The target is the 8-oxo-dGTP pyrophosphatase MutT, a NUDIX family enzyme from Actinomycetes.

Target sequence: MSGVRNPAGAMVAVISDSPNGPRYLLLHNAETTDEGDWAWGSPSGCLEPGETIAECAARELFEETGIRAEPLPVITDDVDWAVFRLRIPWGTPVSLNPLEHKGFEWVTLATARQRCRPERQRLSFESAVAAIEGSG

Starting minibinder: MLTLKEKLARVMRRALRRFLVFYSKIKRGQPITAREYLGFMLIFIMRARRFGFITEEEFEEYKERVEASANNKEAQLALLREIQEILEERLR

Folding the sequences together gives this model.
Amino acid sequence: MSGVRNPAGAMVAVISDSPNGPRYLLLHNAETTDEGDWAWGSPSGCLEPGETIAECAARELFEETGIRAEPLPVITDDVDWAVFRLRIPWGTPVSLNPLEHKGFEWVTLATARQRCRPERQRLSFESAVAAIEGSG
Amino acid sequence: MLTLKEKLARVMRRALRRFLVFYSKIKRGQPITAREYLGFMLIFIMRARRFGFITEEEFEEYKERVEASANNKEAQLALLREIQEILEERLR
């Protein structure tokens, strides 16, 4: 993947166009309260031996949400985490593993910006949003 | 068909991979705030306890050491090495 030399893992910013505007998928970590660092985030996970980073992104997306799709890469300055984007039809089902996540929400961009913490995680999310807005 | 214990171990191995990435960032001297360290580590050891890979007594000890090491990179590295070794053994 151009722009990321040795990724440790991937995150996927998942967008869907609701009747009231775009919404972004956030998953709620089972170990956290509603607020705080690492409480909410995009699907993500670490590269496994023998897979490409694109395969990692698709695998983590499926493992954490049940969504089978091929996310598109986003060029970023982050040397450790690859950023991907995915636009899916509104109403696409989300199926969580309750051992890892206790819930999910489709949120506005403003809410996603507020909930994606710490700052490094938010910046990765912002890179995906910029790519989505730039590509239409 | 996976047993409950096998399902927990599979998910815990996924969490351990994230832990190792975090540990690697600290080893490389990447800037990680005390708040980021505390949050990440407390969530990680809470999951290890919930899944039964560390005891309640171990959890309380690790929690205290996580809090005590929040501003000390050498202490952070020593603790993370110990946690890595223990969990890698228990997840074999």

All structures here are computed, and every verdict on binding comes from a prediction about the interface, with nothing measured.

The first step makes two replacements in the binder, R17P and Q30K. R17, in helix 1, rests against target C46 and E48, while Q30, in the following loop, hydrogen-bonds to target D80. Computed binding goes down sharply. P17 reaches only C46, K30 finds no lasting partner, and binder R18 loses its hydrogen bond to the backbone of target S44. Proline may distort the helix, though either replacement could contribute.

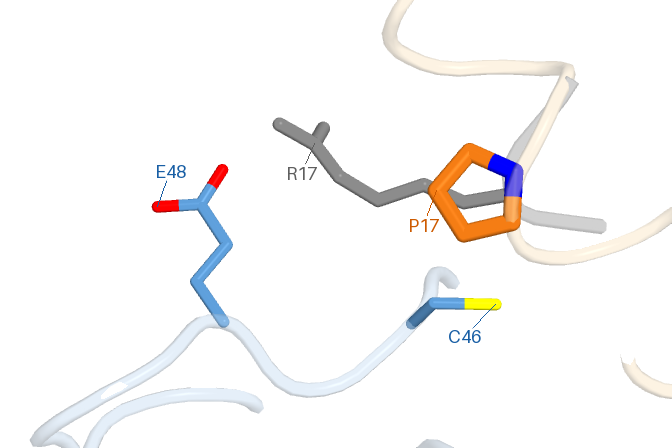
R17P beside target C46 and E48, with the old side chain gray, the new one orange and target residues blue. Dashes in these pictures mark polar contacts in a single prediction; the description keeps to bonds found in a majority of the models.

Next come R14E and R50A. Binder R14, in helix 1, forms salt bridges with target E60, E63, E64 and E100, despite the like charge of nearby R59. R50, in helix 2, pairs with target E31 and hydrogen-bonds to the L99 backbone. The pair is strongly disfavored by the calculation, which cannot place the binder reliably. A glutamate facing glutamates is probably repelled, and alanine cannot make R50's polar contacts.

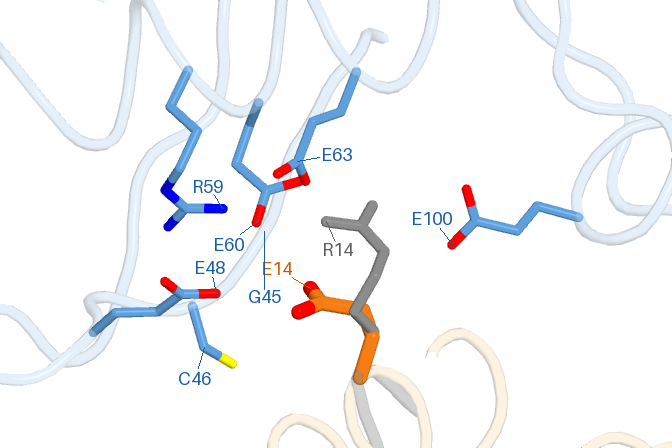
R14E laid onto the earlier pose, near target R59, E60, E63 and E100.

The third step combines R17Q with E36Y, changing the arginine beside target C46 and E48 and a helix 2 glutamate that leans on target P118. The predicted effect is strongly negative. No dependable pose emerges, so there are no new contacts to show whether the lost charges or the bulky tyrosine matter more.

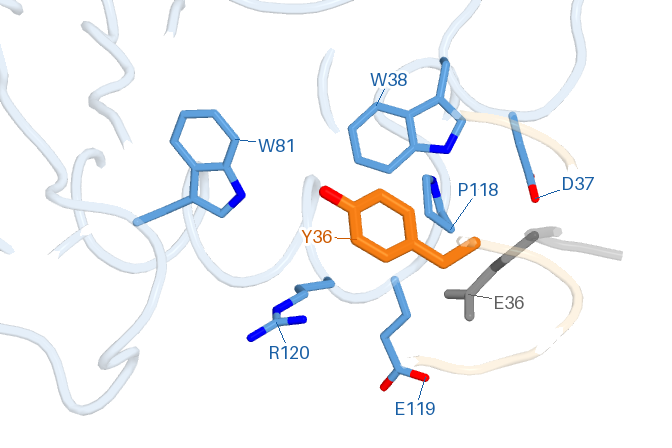
E36Y with target D37, W38, P118 and R120.

L8N and F40Y both add polarity at nonpolar contacts: binder L8 sits against target L99, and F40 against target W38. This is expected to reduce affinity greatly, and the binding geometry becomes uncertain. Asparagine is probably a poor partner for leucine, but the tyrosine's extra hydroxyl could also be costly.

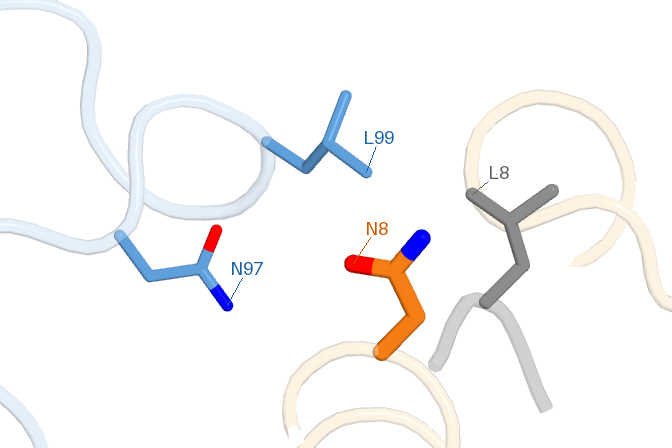
L8N near target N97 and L99.

Step five tries R14Q and F51Y. R14 serves the target's glutamate cluster, and F51, in helix 2, lies against target L99. The variant is far inferior by the score. Q14 merely grazes the cluster, and binder R47 loses its salt bridge to target E31. Y51 does hydrogen-bond to the L99 backbone, and binder R10 picks up target E48 and E63, but these gains apparently cannot offset the lost charge pairs.

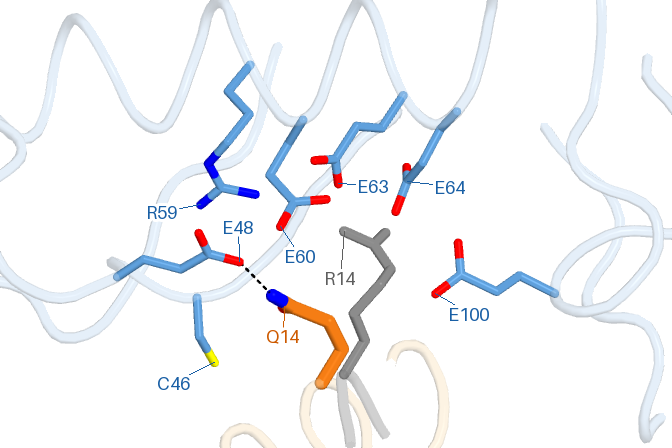
R14Q among target E48, R59, E60, E63, E64 and E100.

K7I and E36Q follow. Binder K7 only brushes target L99, and E36 rests on target P118. Computed binding falls steeply, leaving no trustworthy pose. Such modest original contacts do not explain so large an effect.

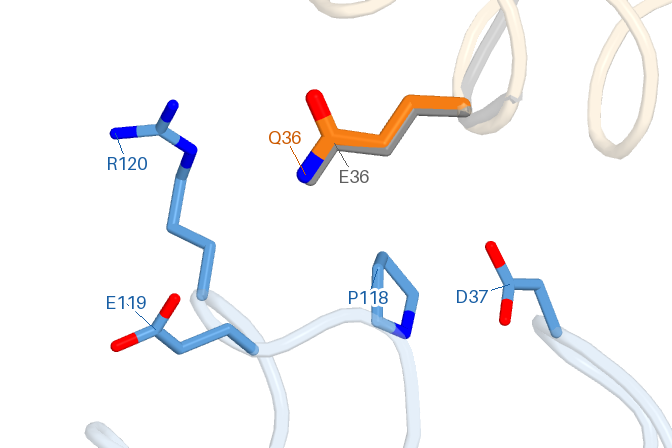
E36Q laid onto the earlier pose, near target D37, P118, E119 and R120.

The seventh step pairs V21F with Q30K. V21, in helix 1, touches target A8, and Q30 hydrogen-bonds to target D80. The predicted effect is positive, and this design becomes the running best. F21 spans target A8, D80 and W81, K30 makes only glancing contact with D80, and binder E36 gains a backbone hydrogen bond to target W38. The ring plausibly fills space that valine leaves empty, although it is not tested alone. Q30K evidently can be accommodated, which points toward proline as the trouble in step one.

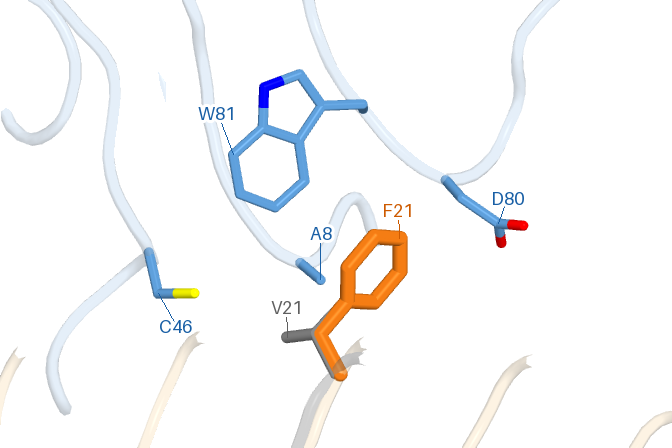
V21F with target A8, C46, D80 and W81.

With F21 and K30 carried forward, R17F and R18L replace neighboring arginines. In the running best, R17 touches target C46 and forms a salt bridge with E48, while R18 hydrogen-bonds to target S44 and its backbone. The calculation heavily disfavors the change. Both new side chains lie against C46, and L18 also reaches target W81, but the polar links vanish and binder F40 leaves target W38. Nonpolar packing seems a poor substitute here.

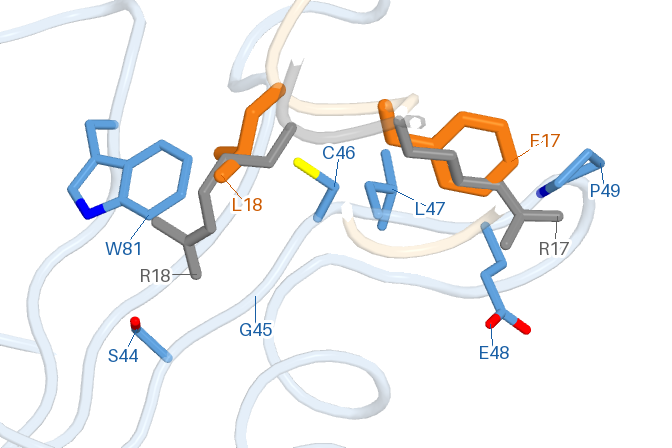
R17F and R18L near target S44, C46, E48 and W81.

R17V and R35Y each replace a salt-bridging arginine: R17 pairs with target E48, and R35, in helix 2, with target D37. Affinity is expected to drop substantially. The model settles on no clear arrangement, perhaps because neither new residue can complement an acidic partner.

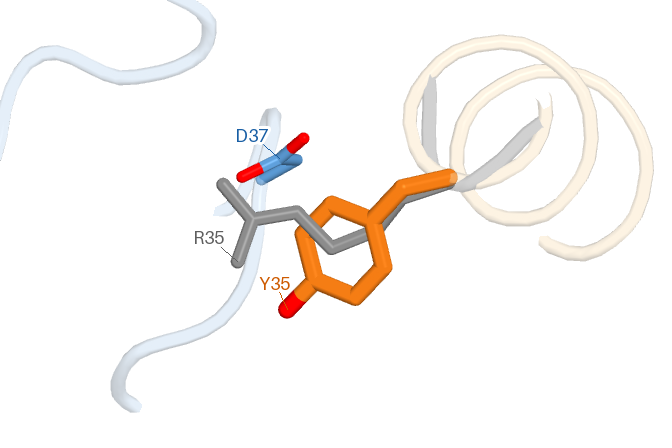
R35Y laid onto the earlier pose, beside target D37.

Step ten brings R14N and I43Q. R14 faces the glutamate cluster, and I43, in helix 2, nestles against target E31, T32 and W38. Computed binding goes down a long way. N14 hydrogen-bonds to target E100 and the C46 backbone, while Q43 hardly reaches E31 and T32. Binder R28 also loses its salt bridge to target D80. Neutral amides appear unable to stand in for the charge, the nonpolar packing, or both.

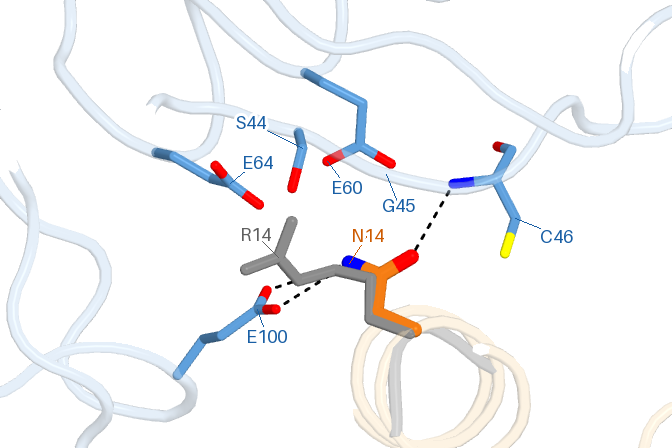
R14N near target C46, E60, E64 and E100, with the old binder laid onto the new pose.

R18E and I43F change the binder's hydrogen-bond donor to target S44 and its contact with target E31, T32 and W38. By the score, the result is much inferior. E18 only rests on target C46, and F43 touches target N29, E31 and T32 but misses W38. Putting negative charge near an acidic surface is a likely cost, and the ring may also fit badly.

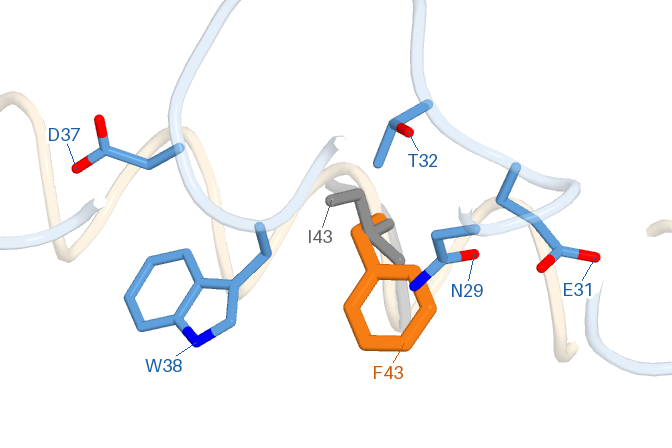
I43F with target N29, E31, T32 and W38.

V11A and R14H come next, both in helix 1. V11 contacts target L99 and E100, close to where R14 meets the glutamates. The predicted effect is large and negative, with no reliable placement of the binder. Alanine offers less packing surface, and histidine, short and mostly neutral, probably cannot sustain the salt bridges.

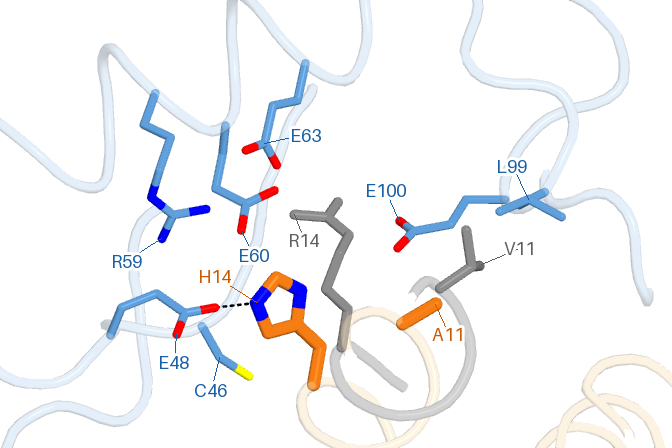
V11A and R14H near target E60, E63, L99 and E100.

In helix 2, E36R reverses the charge of a residue touching target P118 and W38, and I43V trims the side chain against target E31, T32 and W38. The combination is strongly disfavored by the calculation, and its pose is unresolved. Arginine might be repelled by nearby target R120, or valine might leave a gap.

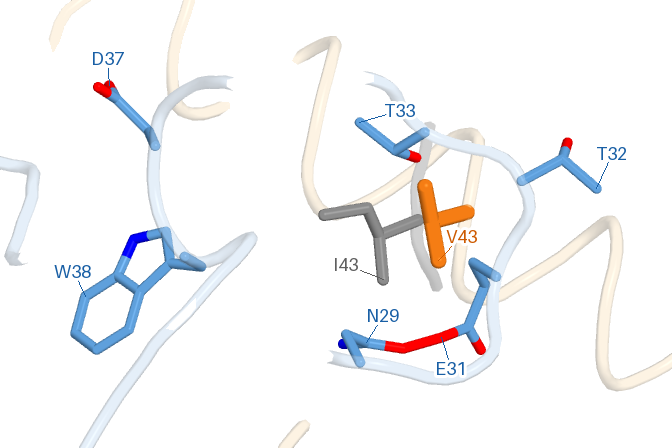
I43V near target E31, T32 and W38.

Step fourteen makes E36D and R47Q. E36 again starts beside target P118 and W38, while R47 forms a salt bridge with target E31 and hydrogen-bonds to the E100 backbone. These replacements are expected to reduce affinity markedly. D36 pairs with target R120 but sits near the like-charged D37, Q47 keeps only packing on E31, and binder F40 loses target W38. Shorter side chains seem to loosen the hold of helix 2.

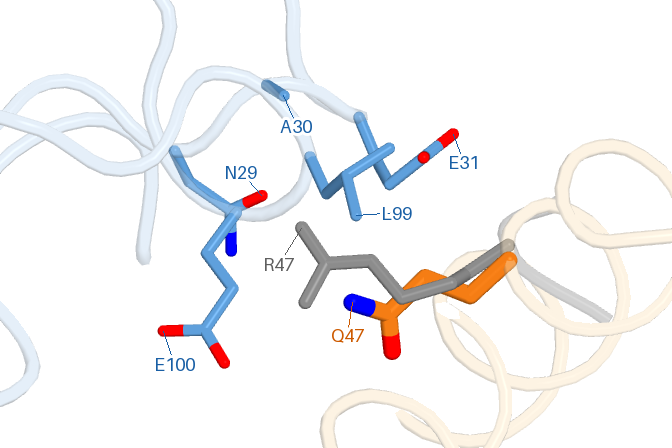
R47Q near target E31, L99 and E100.

R14K and I43L revisit the arginine at the glutamate cluster and the isoleucine against target E31, T32 and W38. Computed binding is essentially unchanged, so the running best stays. K14 retains salt bridges to target E60, E63 and E100, though not E64, and L43 keeps isoleucine's partners. Set against the earlier variants, this suggests that positive charge matters at binder position 14 and a medium-sized aliphatic side chain at 43.

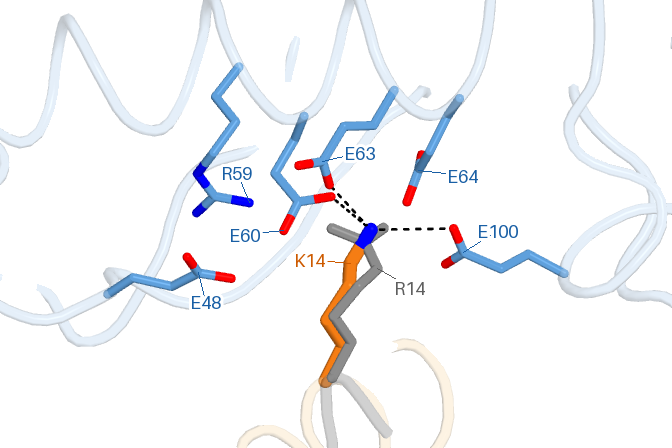
R14K among target R59, E60, E63, E64 and E100.

R14H is now paired with F40W, which enlarges the binder ring lying against target W38, while R14 again starts out bridged to the glutamates. This design is far inferior by the score. W40 still meets W38, but H14 lies against target G45 and C46, hydrogen-bonding to the latter's backbone and forming no salt bridges. Lost charge is the likelier cause, though a cost from tryptophan cannot be excluded.

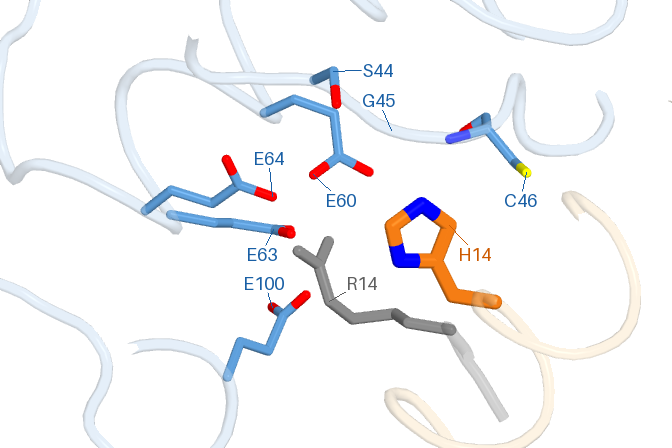
R14H near target G45, C46, E60, E63, E64 and E100.

K25L, in helix 1, and L87I, in helix 4, replace residues that have no persistent target contact in the running best. The pair is expected to enhance affinity and is carried forward as the new running best. L25 packs against target R120, while I87 stays clear of the target. Leucine may help by contacting arginine's hydrocarbon stem without bringing a competing positive charge, but an indirect contribution from I87 remains possible.

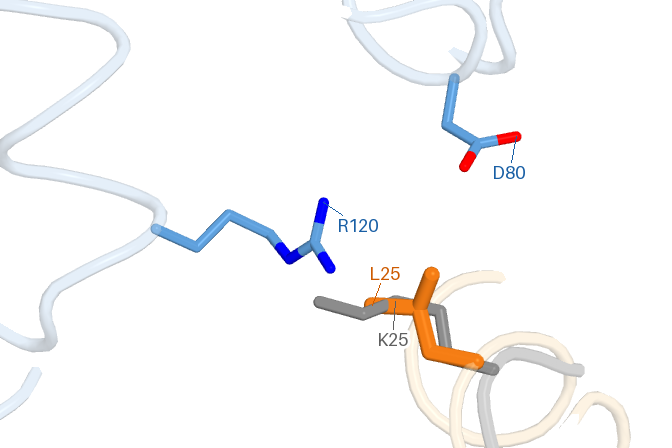
K25L with target D80 and R120.

K7R and L80M change a lysine that skims target L99 and a helix 4 leucine away from the interface. The predicted effect is neutral, and neither is kept. R7 likewise just skims L99, and M80 makes no lasting contact. Binder F22 and I43 gain contacts with target W38 and T32, respectively, without evident benefit.

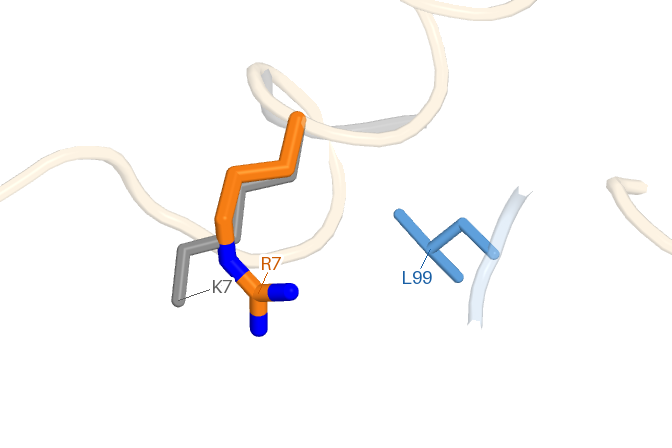
K7R beside target L99.

G39S adds a side chain in helix 2, where glycine scarcely meets target W38, and R65L replaces a helix 3 residue with no regular target partner. The calculation shows no real preference, leaving the running best in place. S39 hydrogen-bonds to W38, while L65 remains out of contact. The new bond may merely repay the cost of taking those polar groups out of water.

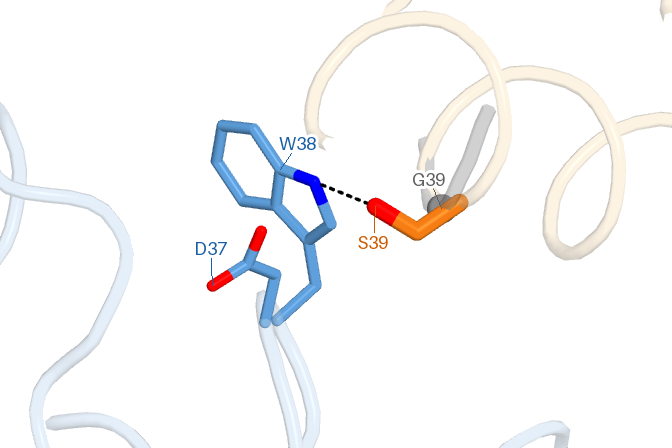
G39S near target D37 and W38.

The best design overall comes from step seventeen and carries V21F, K25L, Q30K and L87I. Its modelled interface is confident, and its predicted binding is far better than the starting design's.

Final sequence: MLTLKEKLARVMRRALRRFLFFYSLIKRGKPITAREYLGFMLIFIMRARRFGFITEEEFEEYKERVEASANNKEAQLALLREIQEIIEERLR

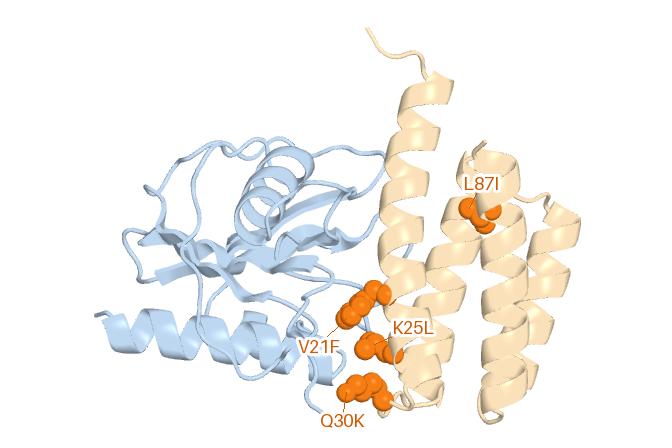
The final complex, with the target pale blue, the binder pale orange and side chains that differ from the start as orange spheres.

For this target, the predictions favor long, positive side chains facing acidic patches. Binder position 14 is the clearest case, with arginine or lysine meeting the target's glutamates around E60, E63 and E100. The best design also keeps R17 against target E48, R18 at S44, R35 at D37, and R47 and R50 at E31.

Around these, the predictions favor well-fitted nonpolar contacts: binder L8, V11 and F51 on target L99, F21 across A8, D80 and W81, L25 on R120, and F40 with isoleucine or leucine at 43 against W38. Binder E36 is worth retaining, since every variant replacing it fares much worse in the calculation.

The changes to avoid are neutralizing or reversing those positive charges, putting proline within helix 1, and making position 43 polar, smaller or aromatic. Because the replacements all come in pairs, these preferences are inferences, firmest where several variants agree.